Edits to a minibinder against a HicB family antitoxin

The target was the type II toxin-antitoxin system HicB family antitoxin from Tissierellia bacterium.

Target sequence: MKNRYIYPAIIKIVDEIYDVSFPDLNNCFTFGENLEDALDSANDVLSLCLYDMEKDDKNIPDASMLQDLNLDEDESVAWINVWMVPVRDKMENRSIKKTVTIPKWINDIGVENNLNFSQILQAAIKEKFDINTRN

Starting binder sequence: DDDDDDDSEEAQLYFRLVSELVLDEDNLGEAFELLLEYGEENGKKAAYRIAKRGWRDFFDQGDVDIAVRANELEGEVKEALQ

Modelled complex:
Amino acid sequence: MKNRYIYPAIIKIVDEIYDVSFPDLNNCFTFGENLEDALDSANDVLSLCLYDMEKDDKNIPDASMLQDLNLDEDESVAWINVWMVPVRDKMENRSIKKTVTIPKWINDIGVENNLNFSQILQAAIKEKFDINTRN
Amino acid sequence: DDDDDDDSEEAQLYFRLVSELVLDEDNLGEAFELLLEYGEENGKKAAYRIAKRGWRDFFDQGDVDIAVRANELEGEVKEALQ
């Protein structure tokens, strides 16, 4: 697993939209409204695709060399650099949001006593399914 | 295409609403269906922008599986509107 990846992105302008695709990666594409947006979006989608492949323990293909690319006349290449360390750190420290509705009087009790609603919810789920007896 | 009738104030309002709404996991598919219905011929760039914003926001929030699904839908919207 590498910390830095560089892949060629193929950029093509269609109807004033900058199409971006990565020939070495399946289903890794996006677009931009202009070149700067396209390059920023290419970086983001490459980060997404690489993280998804790492998460699933997939084999990450080697990047093509420039001489191995078959570019049409209306295509350009940009070399997109991604640093995966902050991407992984963000994902490993995330929490999933859940929106719930509770009666005001129950909310007021929790707030007044400085309760951690997230921890209470987690504990209740674990107790309902007897998970804590298995830790 | 001489019948390009979706550039009304209503279509513009629709794109504003969807851009604020698209970021919900529970309505992701429904939002993209609306992009397909109102995006053709009248606002392809706006539809593409809304779809891209969707997967970027999910990714920034750490919801990788949903971000991947939203990015796949971005491609479907682009194909449908070409």

Every structure and binding outcome described here came from computation, with no experimental measurement behind it.

The first variant combined Trp55Val and Val64Leu. Binder Trp55, in helix 4, lay against target Asp44, Val45 and Leu48, while binder Val64, in helix 5, touched target Tyr51, Asp52 and Lys55. The predicted binding verdict was strongly unfavorable, and the starting design remained the baseline. The variant could not be placed reliably on the target. Losing the broad indole ring may have emptied a hydrophobic contact, although the two edits were not separated.

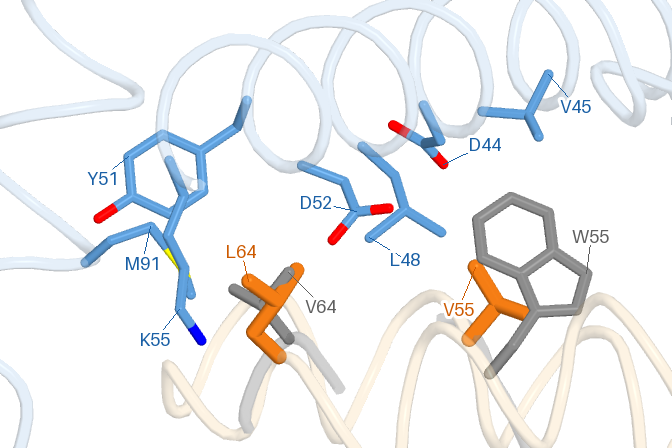
Trp55Val and Val64Leu near target Val45, Leu48, Tyr51 and Asp52, with old side chains gray, new ones orange and target residues blue. The close-ups each come from a single predicted structure, whose polar contacts are dashed; the text counts only contacts that most of the models share.

The next variant carried Gln12Leu and Arg56Lys. Binder Gln12, in helix 2, had no consistent contact with the target, whereas Arg56, in helix 4, touched target Ser41 and formed a salt bridge with target Asp44. The modelled grip tightened greatly, and both edits entered the baseline. Binder Lys56 kept those contacts, added a hydrogen bond to target Ser41 and lay against target Asp44. Elsewhere, binder Lys44 reached target Ile17. Since Leu12 stayed out of contact, a better fit of the shorter cation was the likelier explanation, though neither edit was tested alone.

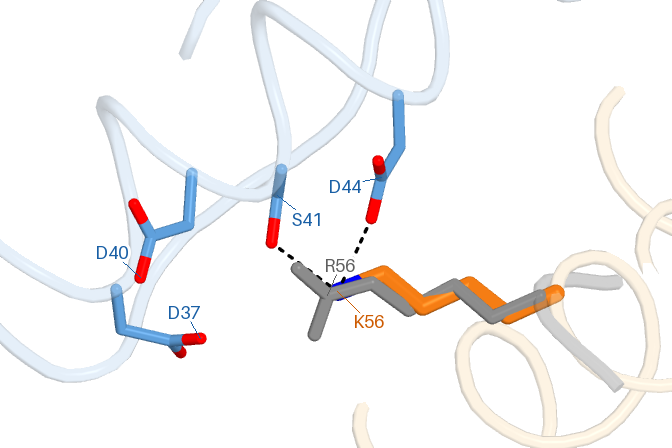
Arg56Lys beside target Asp37, Asp40, Ser41 and Asp44.

Trp55Arg was then paired with Lys78Arg. The tryptophan covered target Asp44, Val45 and Leu48, and binder Lys78, in helix 5, formed a salt bridge with target Asp19. With these edits applied, binding was predicted to go down, so the baseline stood. Binder Arg78 kept the bridge. Arg55 still reached target Val45 and Leu48 and hydrogen bonded to target Thr30, but neighboring binder Lys56 lost its hold on target Ser41. A charged group was probably a poor substitute for an aromatic ring on this nonpolar patch.

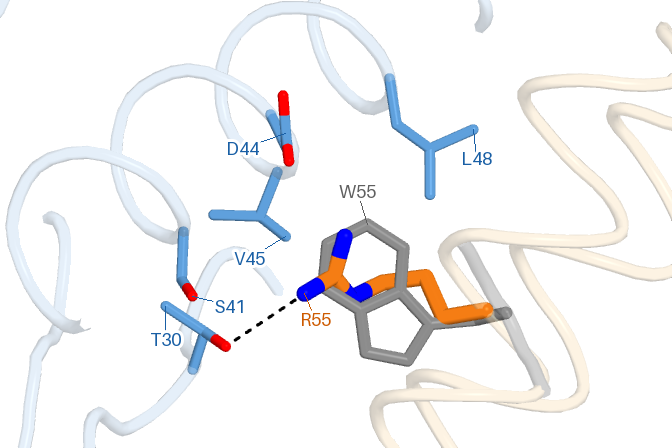
Trp55Arg beside target Thr30, Asp44, Val45 and Leu48.

Arg49Glu and Phe59Gly both altered helix 4. Binder Arg49 formed a salt bridge with target Glu33, and Phe59 rested on target Ser47, Leu48 and Met91. Predicted affinity worsened sharply. Binder Glu49 touched target Phe31 but put a negative charge near target Glu33 and Asp37. Gly59 only grazed the target, and binder Trp55 lost contact with target Leu48. Charge repulsion and lost hydrophobic burial could both have contributed.

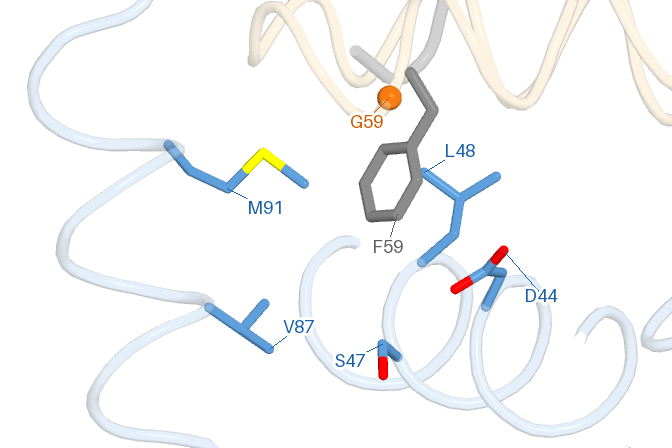
Phe59Gly beside target Ser47, Leu48, Val87 and Met91.

Tyr48Leu and Phe58Ala also lay in helix 4, where binder Tyr48 spanned target Ile17 and Phe31 and binder Phe58 had no lasting partner on the target. For this pair, the computed verdict was unfavorable. The new leucine reached only Phe31, and binder Lys44 lost a salt bridge with target Asp15. Leucine seemed too small to cover both strand residues, although removing Phe58 might also have affected the binder's own fold.

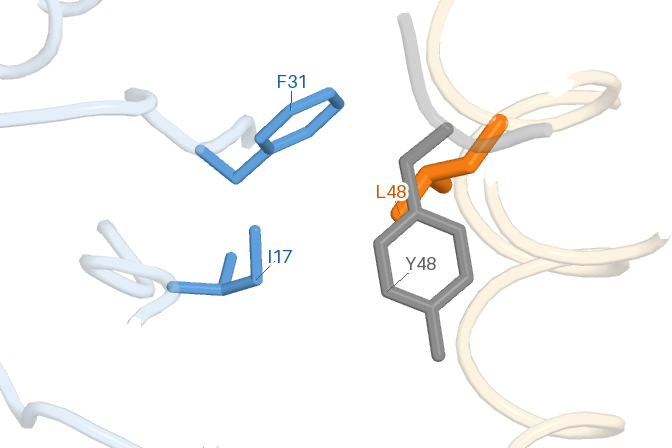
Tyr48Leu beside target Ile17 and Phe31.

Tyr48Trp came with Asn71Gln. The tyrosine touched target Ile17 and Phe31, and binder Asn71, in helix 5, hydrogen bonded to the backbone of target Phe29. The predicted grip loosened greatly. Tryptophan kept both of the tyrosine's partners, and glutamine kept the backbone bond while adding another to target Asn27 and touching target Val45 and Leu48. Binder Lys44 left target Ile17, but the contacts did not explain so large a loss.

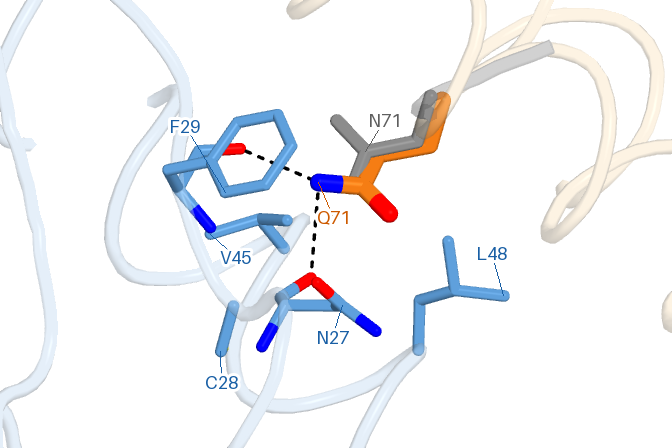
Asn71Gln beside target Asn27, Phe29, Val45 and Leu48.

Lys78Met and Glu79Lys changed adjacent residues of helix 5. Binder Lys78 paired with target Asp19, while binder Glu79 did not regularly meet the target. With both applied, binding was expected to fall. Methionine settled against target Ile17 and Phe31, and the new lysine found no partner. Binder Tyr48 gained hydrogen bonds to the backbone of target Gly32 and Glu33, while binder Lys52 stopped resting on target Phe31. The new contacts apparently did not repay the lost salt bridge, though the charge reversal at 79 may also have mattered.

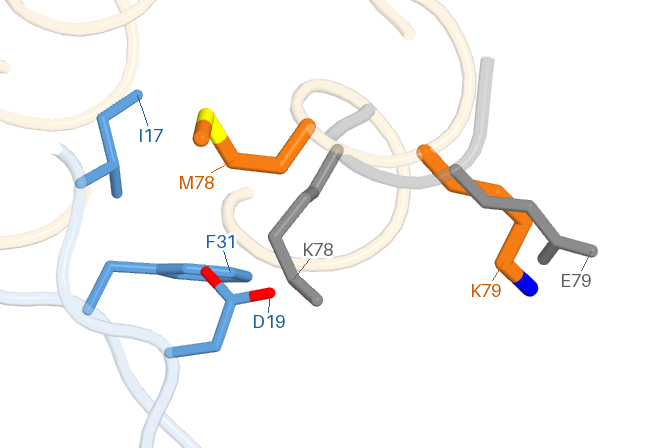
Lys78Met and Glu79Lys with target Ile17, Asp19 and Phe31.

Val68Met and Lys78Arg followed, again in helix 5. Binder Val68 touched target Leu48 and Asp52, and Lys78 bridged to target Asp19. Predicted affinity improved, and both edits joined the baseline. Methionine had the same partners as valine. Arginine kept the salt bridge, hydrogen bonded to the backbone of target Thr30 and lay against target Phe31. Its broad guanidinium group plausibly added contacts without giving up the charge, but the longer methionine may have helped too, and Lys78Arg had earlier been part of a losing pair.

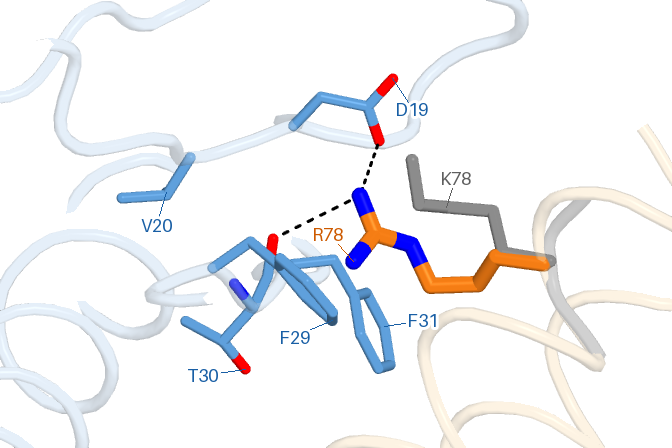
Lys78Arg beside target Asp19, Thr30 and Phe31.

On this baseline, Trp55Arg was combined with Glu74Gln. Binder Trp55 covered target Asp44, Val45 and Leu48, and Glu74, in helix 5, hydrogen bonded to target Thr30 and touched target Phe31. The modelled verdict was strongly unfavorable. The arginine formed a salt bridge with target Asp44 and bonded to target Thr30, while the glutamine kept only the Phe31 contact. Binder Lys56 again lost target Ser41, suggesting that arginine at 55 disturbed its neighbor.

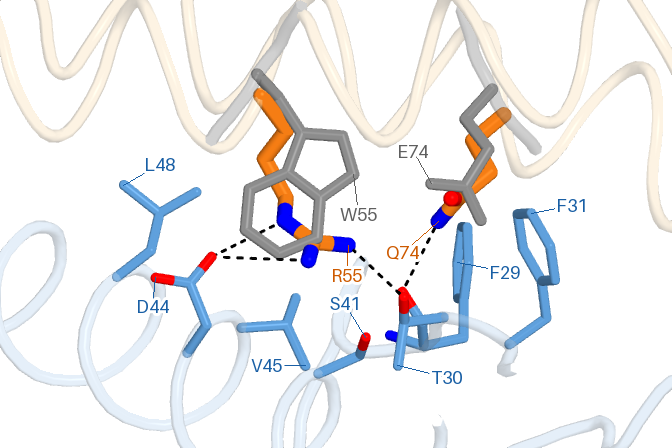
Trp55Arg and Glu74Gln with target Thr30, Phe31, Asp44, Val45 and Leu48.

Glu74Gln was next paired with Leu23Lys. Binder Leu23, in helix 2, made no regular target contact, and Glu74 met target Thr30 and Phe31. The predicted grip neither tightened nor loosened appreciably, and the baseline was retained. Lys23 remained unengaged, while binder Gln74 kept the bond to target Thr30 and added one to the backbone of target Phe29. Binder Arg78 traded target Phe31 for Ile17. Hydrogen bonding at 74 seemed to suffice without a charge, at least in this combination.

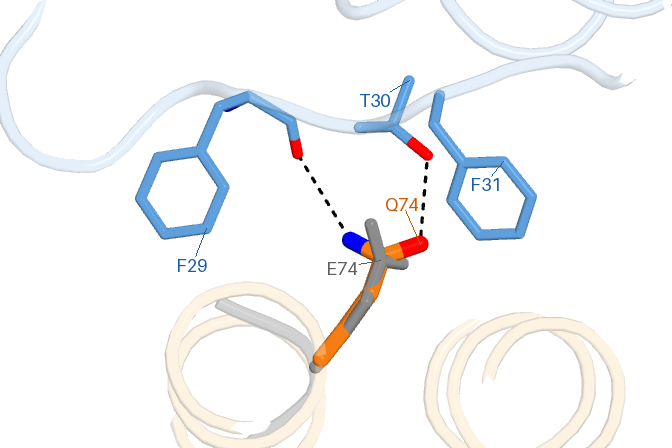
Glu74Gln beside target Phe29, Thr30 and Phe31.

Tyr48Leu and Glu74Gln together altered two binder residues that touched target Phe31, the first also reaching target Ile17 and the second target Thr30. With these edits, computed binding dropped steeply. The glutamine made the same contacts as in the preceding variant, but the leucine missed Ile17, and binder Lys44 lost both its bridge to target Asp15 and its contact with Ile17. That comparison pointed toward the missing tyrosine as the main cost.

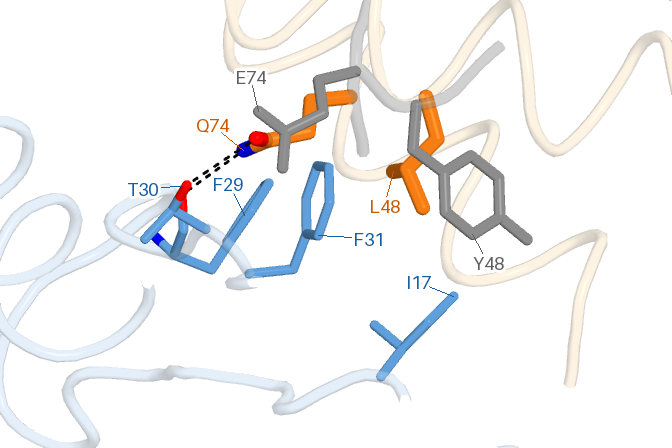
Tyr48Leu and Glu74Gln with target Ile17, Phe29, Thr30 and Phe31.

Tyr48Leu and Trp55Arg replaced two binder aromatics, one over target Ile17 and Phe31 and the other over target Asp44, Val45 and Leu48. Predicted affinity worsened. Leucine again reached only target Phe31, arginine again bonded to target Thr30, and binder Lys56 again lost target Ser41. The decline was smaller than when either edit accompanied Glu74Gln, so the effects did not appear simply additive. New contacts, including binder Phe59 against target Tyr51, may have compensated in part.

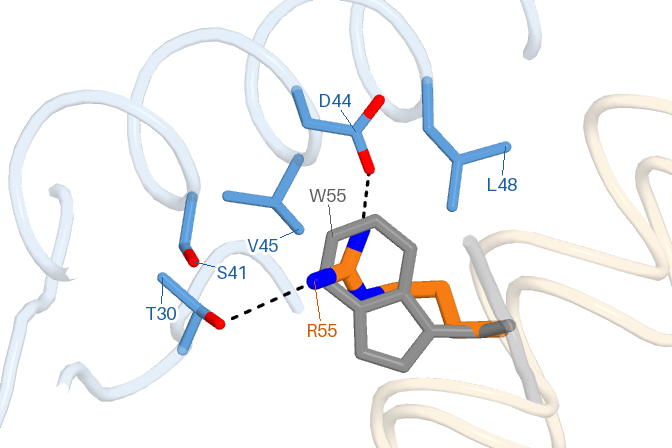
Trp55Arg with target Thr30, Ser41, Asp44, Val45 and Leu48.

Arg49His and Gln61Tyr both fell in helix 4. Binder Arg49 paired with target Glu33, and binder Gln61 had no consistent target contact. The predicted verdict was strongly unfavorable. Histidine only brushed Glu33, and the new tyrosine found no partner. Binder Lys44 and Lys52 also ceased to rest on target Ile17 and Phe31, respectively. A shorter, mostly uncharged histidine probably could not replace arginine beside this acidic residue, although an indirect effect of Tyr61 remained possible.

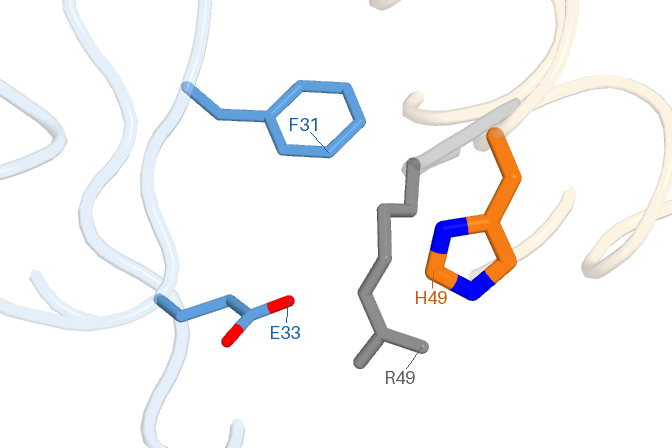
Arg49His beside target Phe31 and Glu33.

Met68Leu and Arg78His came next. Binder Met68 touched target Leu48 and Asp52, and Arg78 engaged target Asp19, Thr30 and Phe31. The modelled grip loosened markedly. Leucine kept the methionine's partners. Histidine touched Phe31 and hydrogen bonded to Asp19, but lacked the salt bridge and the bond to Thr30. Binder Tyr48 and Lys52 also no longer lay against target Phe31. Weaker anchoring on the target's strands was a plausible cause, without excluding a cost at position 68.

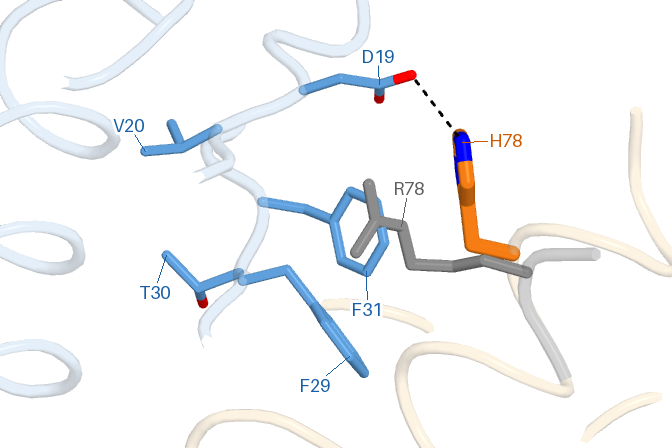
Arg78His beside target Asp19, Thr30 and Phe31.

Lys45Asn was combined with Val64Glu. Binder Lys45, in helix 4, touched target Ile17 and Glu33, while Val64 sat among target Tyr51, Asp52, Lys55 and Met91. With this pair applied, binding was predicted to decrease. Asparagine scarcely reached Ile17. Glutamate gained a salt bridge with target Lys55 but lay near the like charge of target Asp52, and binder Asp60 lost its bridge to target Lys90. Repulsion and reduced coverage of Ile17 may have outweighed the new ion pair.

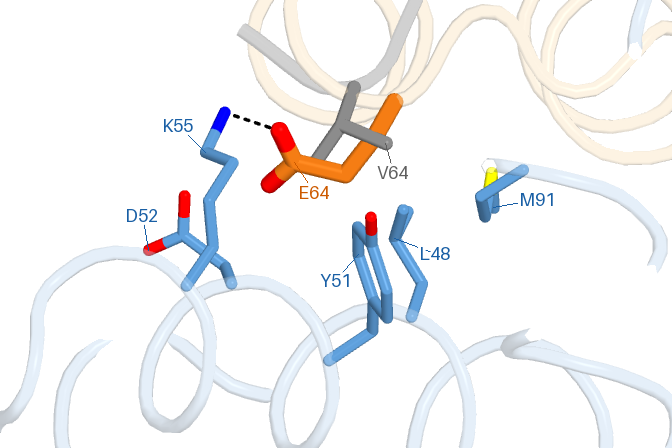
Val64Glu among target Leu48, Tyr51, Asp52, Lys55 and Met91.

Arg49Tyr and Asn71Val replaced the binder's partners for target Glu33 and the backbone of target Phe29. Computed affinity worsened greatly. Tyrosine made no lasting target contact, and valine touched target Val45 but had no side-chain group for a hydrogen bond. The loss of either polar link could have been responsible. Like the other replacements of Arg49, this one removed a positive charge facing an acidic surface.

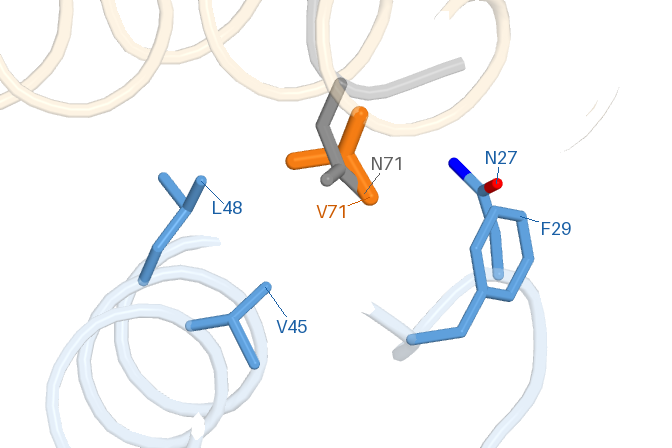
Asn71Val beside target Asn27, Phe29, Val45 and Leu48.

Lys52Arg accompanied the reversion Met68Val. Binder Lys52, in helix 4, lay against target Phe31 and bonded to its backbone, while also bridging to target Asp37 and hydrogen bonding to target Ser41. Binder Met68 touched target Leu48 and Asp52. The predicted binding verdict was strongly unfavorable. Valine kept both partners, but arginine lost the Ser41 bond. Binder Lys56 lost its own bond to that serine, and binder Glu74 its bond to target Thr30. The bulkier cation probably disrupted a close polar network, and the reversion may have added to the loss.

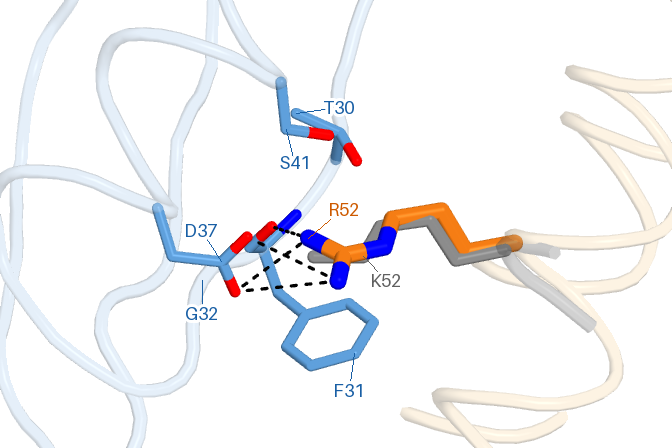
Lys52Arg beside target Thr30, Phe31, Asp37 and Ser41.

Tyr48Leu was then joined by Glu74Pro. The tyrosine covered target Ile17 and Phe31, and the glutamate met target Thr30 and Phe31. The expected grip loosened greatly, and no dependable bound arrangement emerged. Proline lacks a backbone amide hydrogen and may have distorted helix 5, compounding the apparent cost of leucine at binder position 48.

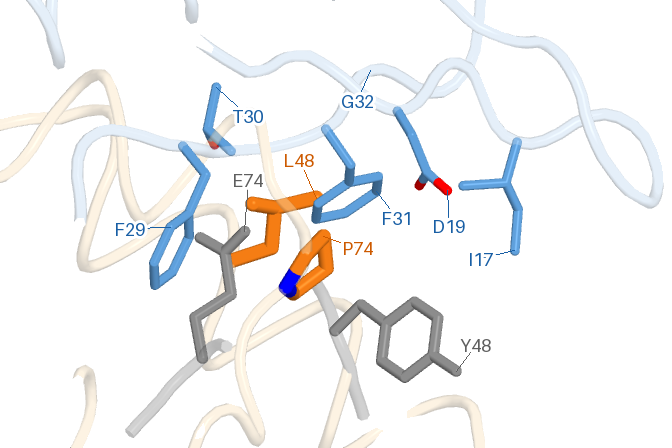
Tyr48Leu and Glu74Pro, laid onto the baseline's pose, with target Ile17, Phe29, Thr30 and Phe31.

Lys45Gly and Arg78Gly changed both interface helices. Binder Lys45 touched target Ile17 and Glu33, and Arg78 engaged target Asp19, Thr30 and Phe31. With both glycines in place, predicted binding went down. Gly45 only skimmed target Ile17 and Gly78 had no regular contact, although binder Glu74 gained a bond to the backbone of target Phe31. Lost side-chain contacts and glycine's weak preference for helices were both plausible causes.

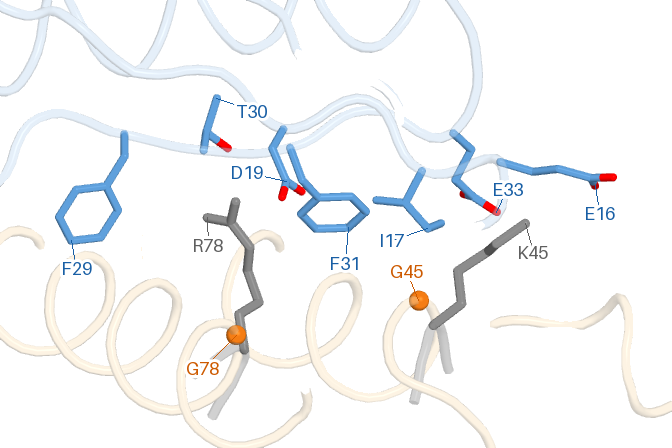
Lys45Gly and Arg78Gly with target Ile17, Asp19, Thr30, Phe31 and Glu33.

The best design overall carried Gln12Leu, Arg56Lys, Val68Met and Lys78Arg. It was predicted to bind far better than the starting design, and its interface was modelled with confidence.

Final binder sequence: DDDDDDDSEEALLYFRLVSELVLDEDNLGEAFELLLEYGEENGKKAAYRIAKRGWKDFFDQGDVDIAMRANELEGEVREALQ

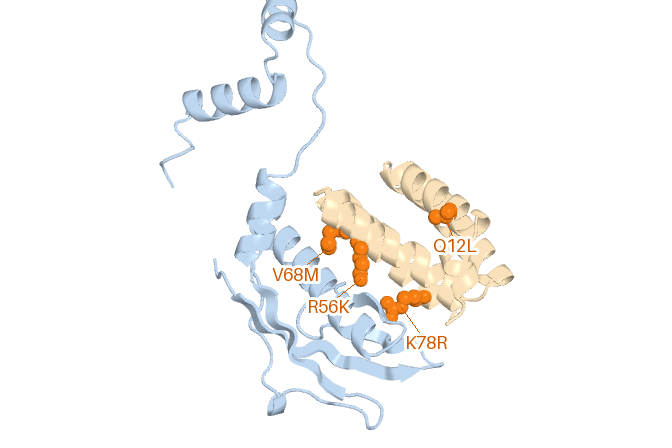
The final complex, with the target pale blue, the binder pale orange and side chains that differ from the start shown as orange spheres.

Taken together, the predictions favored a binder whose helices 4 and 5 covered two nonpolar patches. Binder Tyr48 spanned target Ile17 and Phe31 on the strands. Binder Trp55 and Phe59, supported by Val64, Ala67 and Met68, covered the helical surface around target Val45, Leu48, Tyr51 and Met91. Around these patches, the predictions favored cations facing the target's acids: binder Lys44 with target Asp15, Arg49 with Glu33, Lys52 with Asp37, Lys56 with Asp44 and Arg78 with Asp19. Shape appeared to matter along with charge, with lysine preferred at 52 and 56 and arginine at 78. Hydrogen bonds from binder Asn71 and Glu74 to target Phe29 and Thr30 tied helix 5 to the strand.

Because edits came in pairs, each single-position preference remained an inference. Within that limit, the predictions favored avoiding small or charged replacements for the binder aromatics at 55 and 59, leucine or tryptophan at 48, loss of the positive charge at 49 or 78, an acid at 64, substitution of Asn71, and glycine or proline at contact positions in the helices.